Interviewer: What is the target, and where is the site?

Designer: It is a WWE domain-containing protein from the fungal family Lichtheimiaceae, possibly a single domain of it. The site lies mostly on strands, with a tryptophan contributed by a helix.

Interviewer: The target sequence is: MPVQWVYQAGTNWVPFDPQANASIESIWRSGTAAQVYVASMQGVVLVNGPGLYAQRCYTRIPIARTGS

The starting nanobody is: QVQLQESGGGLVQAGGSLRLSCAASGRTISTYAMGWYRQAPGKEREFVATINWRGSTDYADSVKGRFTISRDNAKNTVYLQMNSLKPEDTAVYYCAAKDLIGPMSLLRSAFLWEYWGQGTQVTVSS

A model of the two together, with the target as the first chain:
């Protein structure tokens, strides 16, 4: 099963689209931070790999990595 | 599939120490969150300790300062060092795992864990 990154939306965790998912995995493996376009948010967020969050404006959205 | 095998339980006198091991097989656990739970007769299974993929830890109040969870990813194994044991620590101890990298707050959820070991008995006598 491939790795799936998810973000917190209220009490739910929502999967990132495939392109964002691949980018987030690369950012996380590199230990860096970078901008990622997220289709479900219709916008760009700053993903901080080590911090496990995506920043949208003034809000940090927790993200998590799931695998099998 | 991940298979978890606990070992190291046994009978020990109050004030003594034990070290539990949880050996994982099937997959490497380097990205896994890991935890220890225990269940005494007639009680619900309770949280003991958790360790995230990076080695950050959290503990139940009843064991803080006495128990230490650790991981050795090279050996695919998680440990629970139990010191200053008390009769109330008597229980079956279970190892739990989920392939999850996320905030420590996620590791508190009772429904998180995907894989469980069969348990190892710890009995503390006075």
């Amino acid at each position: 099963m491939p790795v799936q990154w998810v973000y917190q939306a209220g009490t739910n965790w929502v999967p990132f689209d495939p392109q964002a998912n691949a980018s987030i995995e690369s950012i996380w493996r590199s230990g860096t931070a970078a901008q990622v376009y997220v289709a479900s948010m219709q916008g760009v967020v700053l993903v901080n790999g080590p911090g496990l969050y995506a920043q949208r404006c003034y809000t940090r959205i927790p993200i998590a990595r799931t695998g099998s | 599939q991940v298979q978890l095998q606990e070992s190291g339980g046994g009978l020990v006198q109050a004030g003594g120490s034990l070290r539990l091991s949880c050996a994982a097989s099937g997959r490497t656990i380097s990205t896994y969150a890991m935890g220890w739970y225990r269940q005494a007769p007639g009680k619900e299974r309770e949280f003991v300790a958790t360790i995230n993929w990076r080695g950050s830890t959290d503990y139940a109040d009843s064991v803080k300062g006495r128990f230490t969870i650790s991981r050795d990813n090279a050996k695919n194994t998680v440990y629970l060092q139990m010191n200053s044991l008390k009769p109330e620590d008597t229980a079956v101890y279970y190892c739990a795992a989920k392939d999850l990298i996320g905030p420590m707050s996620l590791l508190r959820s009772a429904f998180l864990w995907e894989y469980w070991g069969q348990g190892t008995q710890v009995t503390v006598s006075s």

How do they meet?

Designer: Structures and outcomes alike are computed, so each verdict reflects a modelled interface and no laboratory measurement. Numbering is sequential along each chain, with no antibody scheme. In the binder's CDR2, Trp53 rests on target Trp28, and Arg54 hydrogen-bonds to the backbone of target Pro50. In CDR3, Asp99 and Ile101 form backbone hydrogen bonds with target Gly67 and Arg65, respectively. Ile101 also nestles against target Trp28, Leu52 and Arg65, while Leu106 meets target Trp13.

Interviewer: Each round is compared with the incumbent, the best design so far. What does W53M+G102D do?

Designer: Predicted binding is much weaker. The binder gives up its aromatic partner for target Trp28 and gains a charge where Gly102 grazes target Ala64. No reliable pose emerges, so the new contacts are unknown.

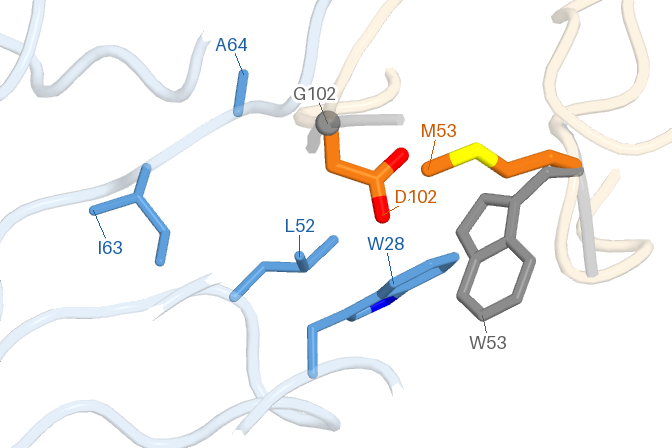
W53M+G102D is overlaid on the incumbent's pose, with old side chains gray, new ones orange and target residues, including Trp28 and Ala64, blue. Throughout, dashed lines are the polar contacts of just the one model drawn; the text counts only contacts that most of the models share.

Interviewer: And I101F+G102F?

Designer: That is a large predicted loss. Two rings may crowd the space Ile101 and Gly102 occupy beside target Trp28, Leu52 and Ala64, though their placement is uncertain.

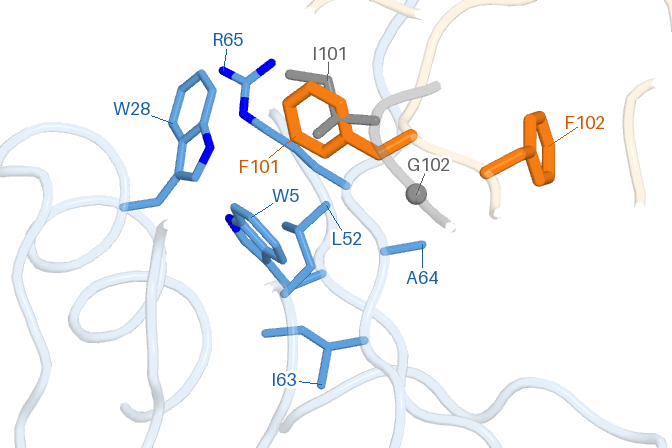
I101F+G102F is overlaid near target Trp28, Leu52 and Ala64.

Interviewer: What about R27N+T31R+G102N?

Designer: It is expected to reduce affinity sharply. In CDR1, Arg27 only brushes target Ser68, and Thr31 target Trp28 and Arg65. Those light contacts explain little; enlarging binder Gly102 may be responsible.

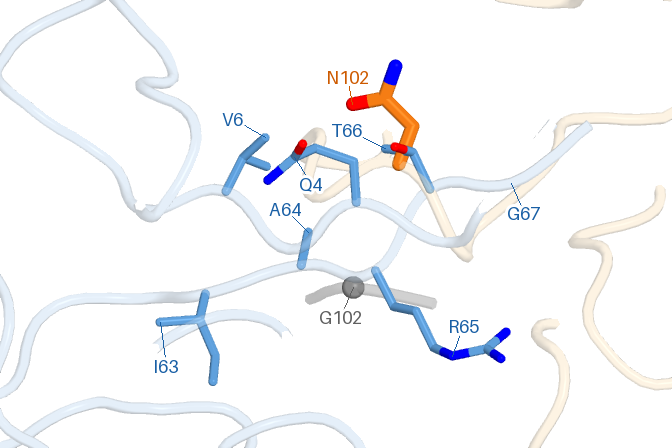
G102N is overlaid near target Ile63, Ala64 and Arg65.

Interviewer: How does W53G+L100G+I101V fare?

Designer: It is predicted to be very harmful. Both side chains resting on target Trp28 shrink, and Leu100's light touch on target Ala64 through Thr66 presumably goes. The glycines may also loosen the loops.

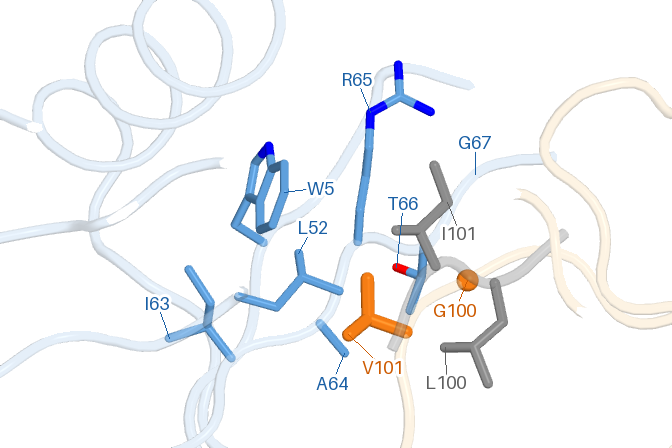
L100G+I101V is overlaid near target Leu52, Ala64 and Arg65.

Interviewer: What happens with D99S+L106F?

Designer: Predicted binding is weaker, with no dependable pose. Serine could in principle keep Asp99's backbone bond to target Gly67, so the cost may lie in side-chain packing there, or in fitting phenylalanine against target Trp13.

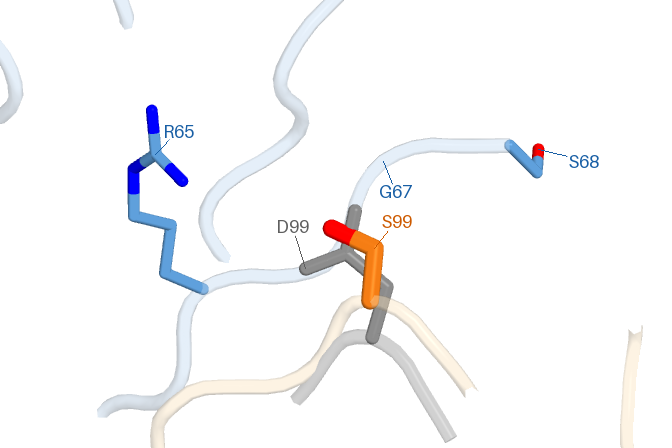
D99S appears with target Arg65, Gly67 and Ser68.

Interviewer: And Y32F+I101V+G102D?

Designer: This is predicted to impair binding severely. Binder Tyr32 has no consistent contact to lose. Valine may underfill Ile101's place against target Trp28 and Leu52, and aspartate may suit the nonpolar target Ala64 poorly.

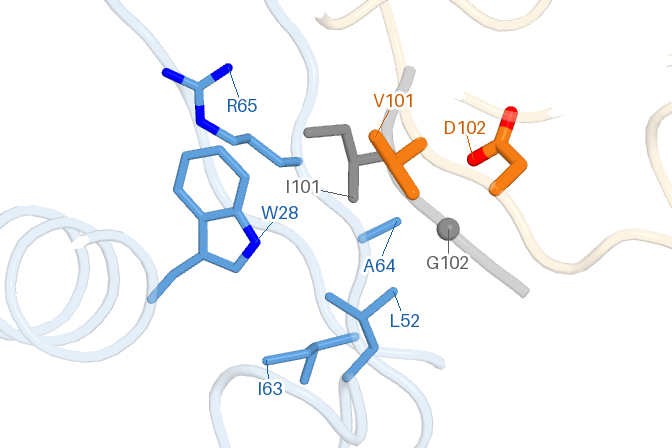
I101V+G102D is overlaid near target Trp28, Leu52 and Ala64.

Interviewer: What of W53M+G102F?

Designer: Expected affinity falls steeply. With W53M, an uncharged ring beside target Ala64 loses just as aspartate does. Bulk could be the problem, but so could removing Trp53 from target Trp28.

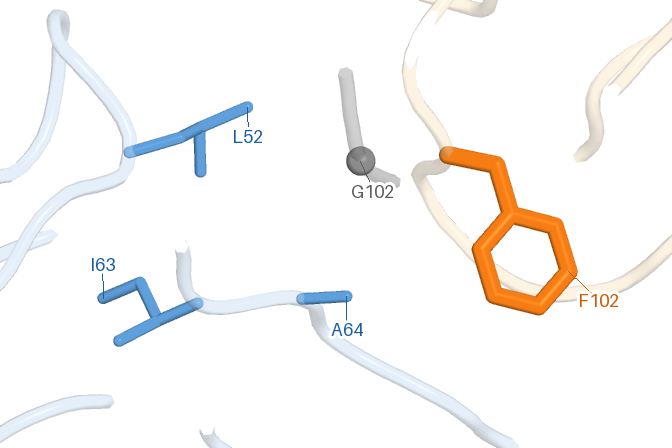
G102F is overlaid near target Leu52, Ile63 and Ala64.

Interviewer: How about Y32L+D99N+I101Q?

Designer: It is predicted to be harmful. Glutamine puts a polar amide where Ile101 meets hydrophobic target Trp28 and Leu52. That is a plausible cost, although the contact with target Gly67 may change too.

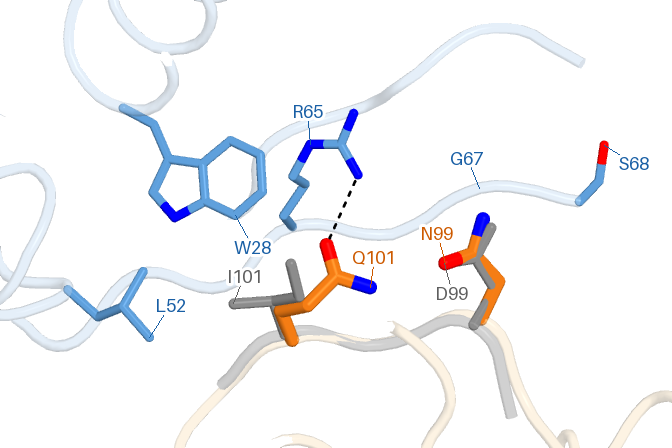
D99N+I101Q appears with target Trp28, Leu52 and Gly67.

Interviewer: And G102A+L106A?

Designer: Predicted binding is stronger, and this becomes the incumbent. Binder Ala102 keeps the light touch on target Ala64 and adds one on target Leu52. Ala106 still rests on target Trp13, suggesting that leucine's length is unnecessary. Either substitution could supply the gain.

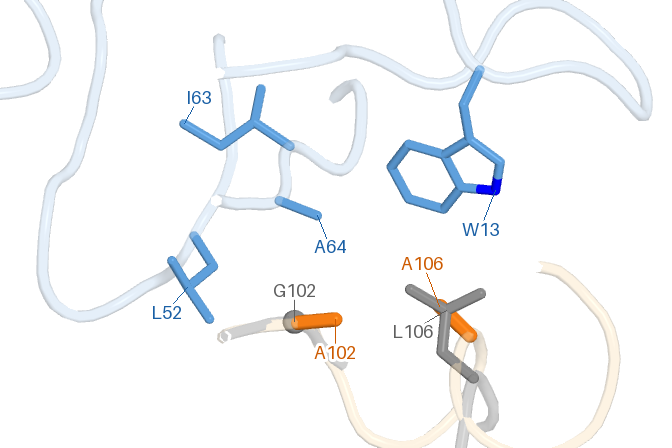
G102A+L106A appears with target Trp13, Leu52 and Ala64.

Interviewer: What does R54G+I101Y+F111K do?

Designer: It brings a large predicted loss. In the incumbent, Arg54 bonds to target Pro50, Ile101 meets target Trp28, and Phe111 covers target Val6 and Trp13. Removing a hydrogen-bond donor, adding bulk and putting charge on a hydrophobic patch could each hurt.

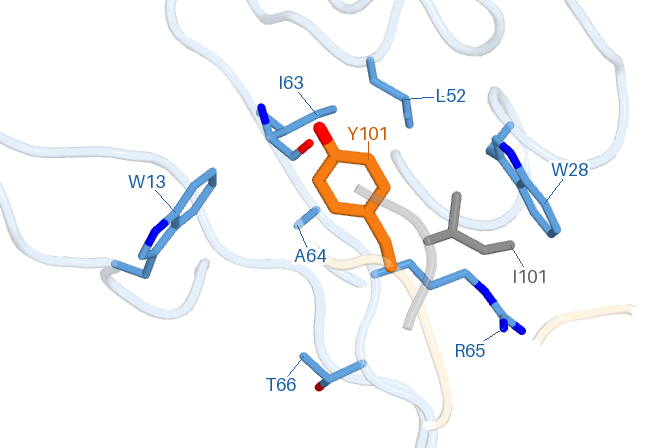
I101Y is overlaid near target Trp28, Leu52 and Arg65.

Interviewer: And R54T+D99N+L100P?

Designer: Modelled binding is far weaker. Threonine probably cannot reach target Pro50, and proline may distort the binder's backbone between its bonds to target Gly67 and Arg65.

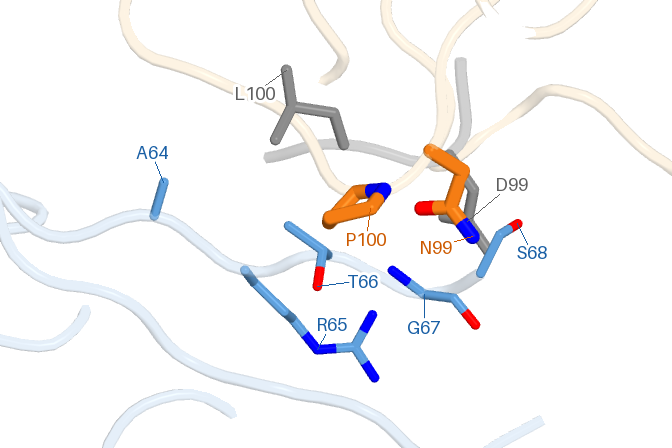
D99N+L100P is overlaid near target Arg65, Thr66 and Gly67.

Interviewer: What about L100F+A102G+A106T?

Designer: It is expected to enhance affinity, and all three substitutions carry forward. Where Leu100 only skims the strand, Phe100 lies against target Trp13, Ala64 and Thr66. Gly102 grazes target Leu52, Ile63 and Ala64, and Thr106 stays on target Trp13. The ring's broader packing is a likely contributor, though it is not isolated.

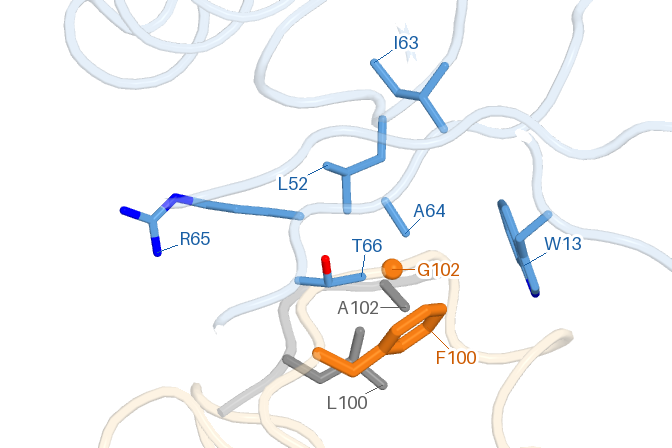
L100F+A102G appears with target Trp13, Ala64 and Thr66.

Interviewer: How does R27N+I101T+P103D fare?

Designer: It is predicted to impair binding greatly. Binder Arg27 is peripheral, but Ile101 and Pro103 both press on target Leu52, which probably suits polar replacements poorly.

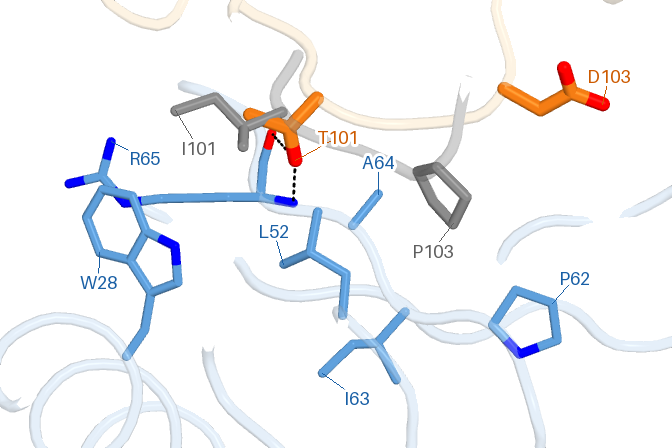
I101T+P103D appears with target Trp28, Leu52 and Arg65.

Interviewer: And F100I+I101D+T106Y?

Designer: The predicted loss is large, and the pose is unresolved. Aspartate would bury a charge in Ile101's largely hydrophobic seat, while the other substitutions alter two contacts with target Trp13.

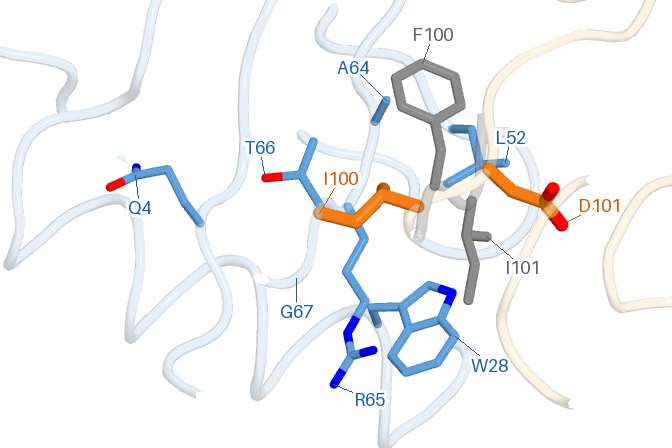
F100I+I101D is overlaid near target Trp28, Leu52 and Thr66.

Interviewer: What happens with W53L+F100M+T106L?

Designer: Predicted binding is much weaker. Aromatic contacts with target Trp28 and Trp13 give way to aliphatic side chains, hinting that greasiness alone is insufficient. Leucine in place of binder Thr106 may also contribute.

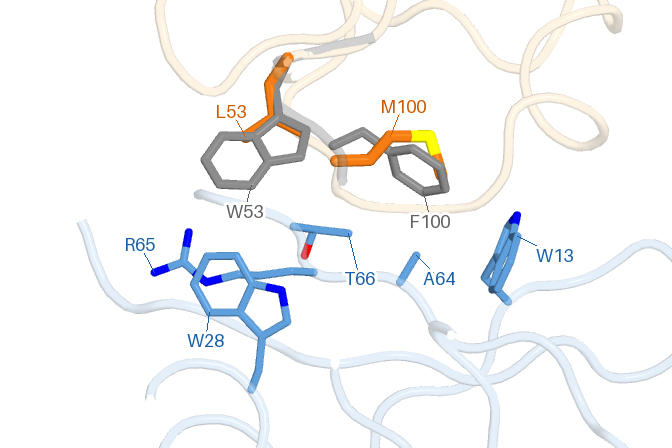
W53L+F100M is overlaid near target Trp13, Trp28 and Ala64.

Interviewer: How about W53S+F100Y+G102R?

Designer: That is predicted to be very harmful. Serine is unlikely to cover target Trp28, and arginine may crowd target Leu52 and Ile63. Tyrosine's added hydroxyl cannot be judged separately.

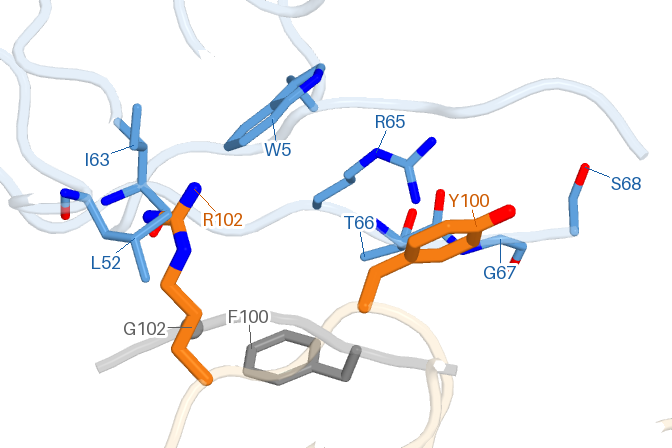
F100Y+G102R is overlaid near target Leu52, Ile63 and Thr66.

Interviewer: And G102A+P103T?

Designer: It is expected to reduce affinity sharply. Binder Ala102 features in an earlier gain, so suspicion falls on losing Pro103, which sits against target Leu52 and may stiffen the loop. Alanine could, however, behave differently in this incumbent.

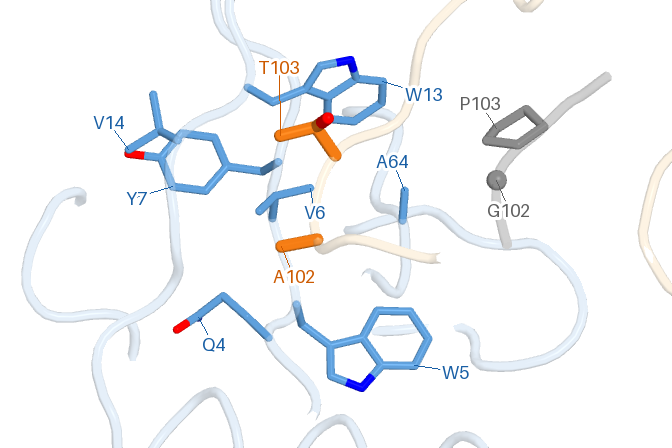
G102A+P103T is overlaid near target Val6, Trp13 and Ala64.

Interviewer: What does W53Y+D99W+G102L do?

Designer: Modelled binding is far weaker. The ring facing target Trp28 shrinks, while bulk arrives beside target Gly67 and Ala64. Crowding is plausible, but no trustworthy pose confirms it.

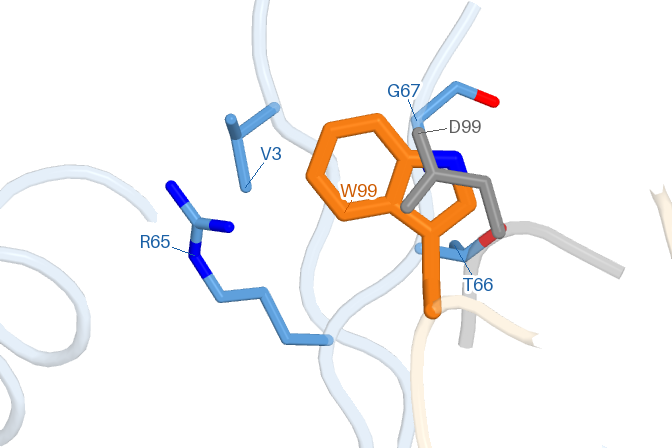
D99W appears with target Arg65, Thr66 and Gly67.

Interviewer: Which design is best overall?

Designer: The round twelve design, which differs from the start by L100F+L106T. Its predicted binding is much stronger than the start's, with moderate confidence in the interface. Its sequence is: QVQLQESGGGLVQAGGSLRLSCAASGRTISTYAMGWYRQAPGKEREFVATINWRGSTDYADSVKGRFTISRDNAKNTVYLQMNSLKPEDTAVYYCAAKDFIGPMSTLRSAFLWEYWGQGTQVTVSS

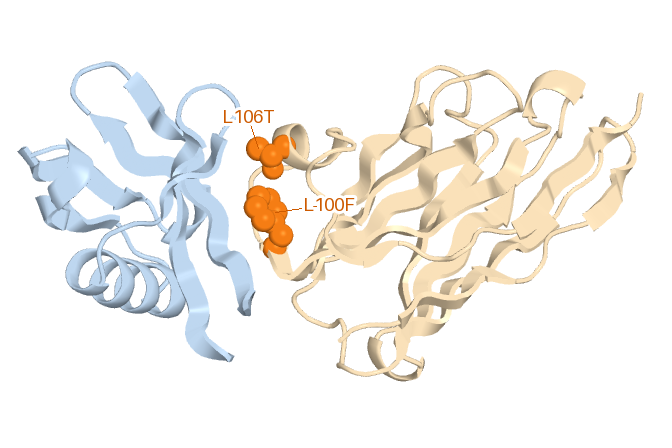
The final complex shows the target in pale blue and the binder in pale orange, with L100F+L106T as orange spheres.

Interviewer: What does this target want from a binder?

Designer: The predictions favor a CDR3 whose backbone pairs with target Gly67 and Arg65 through Asp99 and Ile101, surrounded by fitted hydrophobic contacts. That means aromatic Trp53 on target Trp28, aromatic Phe100 on target Trp13, Ala64 and Thr66, branched Ile101 against target Trp28 and Leu52, and Pro103 on that same leucine. They also favor small binder residues at 102, glycine or alanine, and at 106, alanine or threonine.

They disfavor bulk or charge at binder position 102, glycine or proline at 100, and replacing Trp53, Asp99, Ile101 or Pro103. Because substitutions always come in groups here, each preference remains an inference.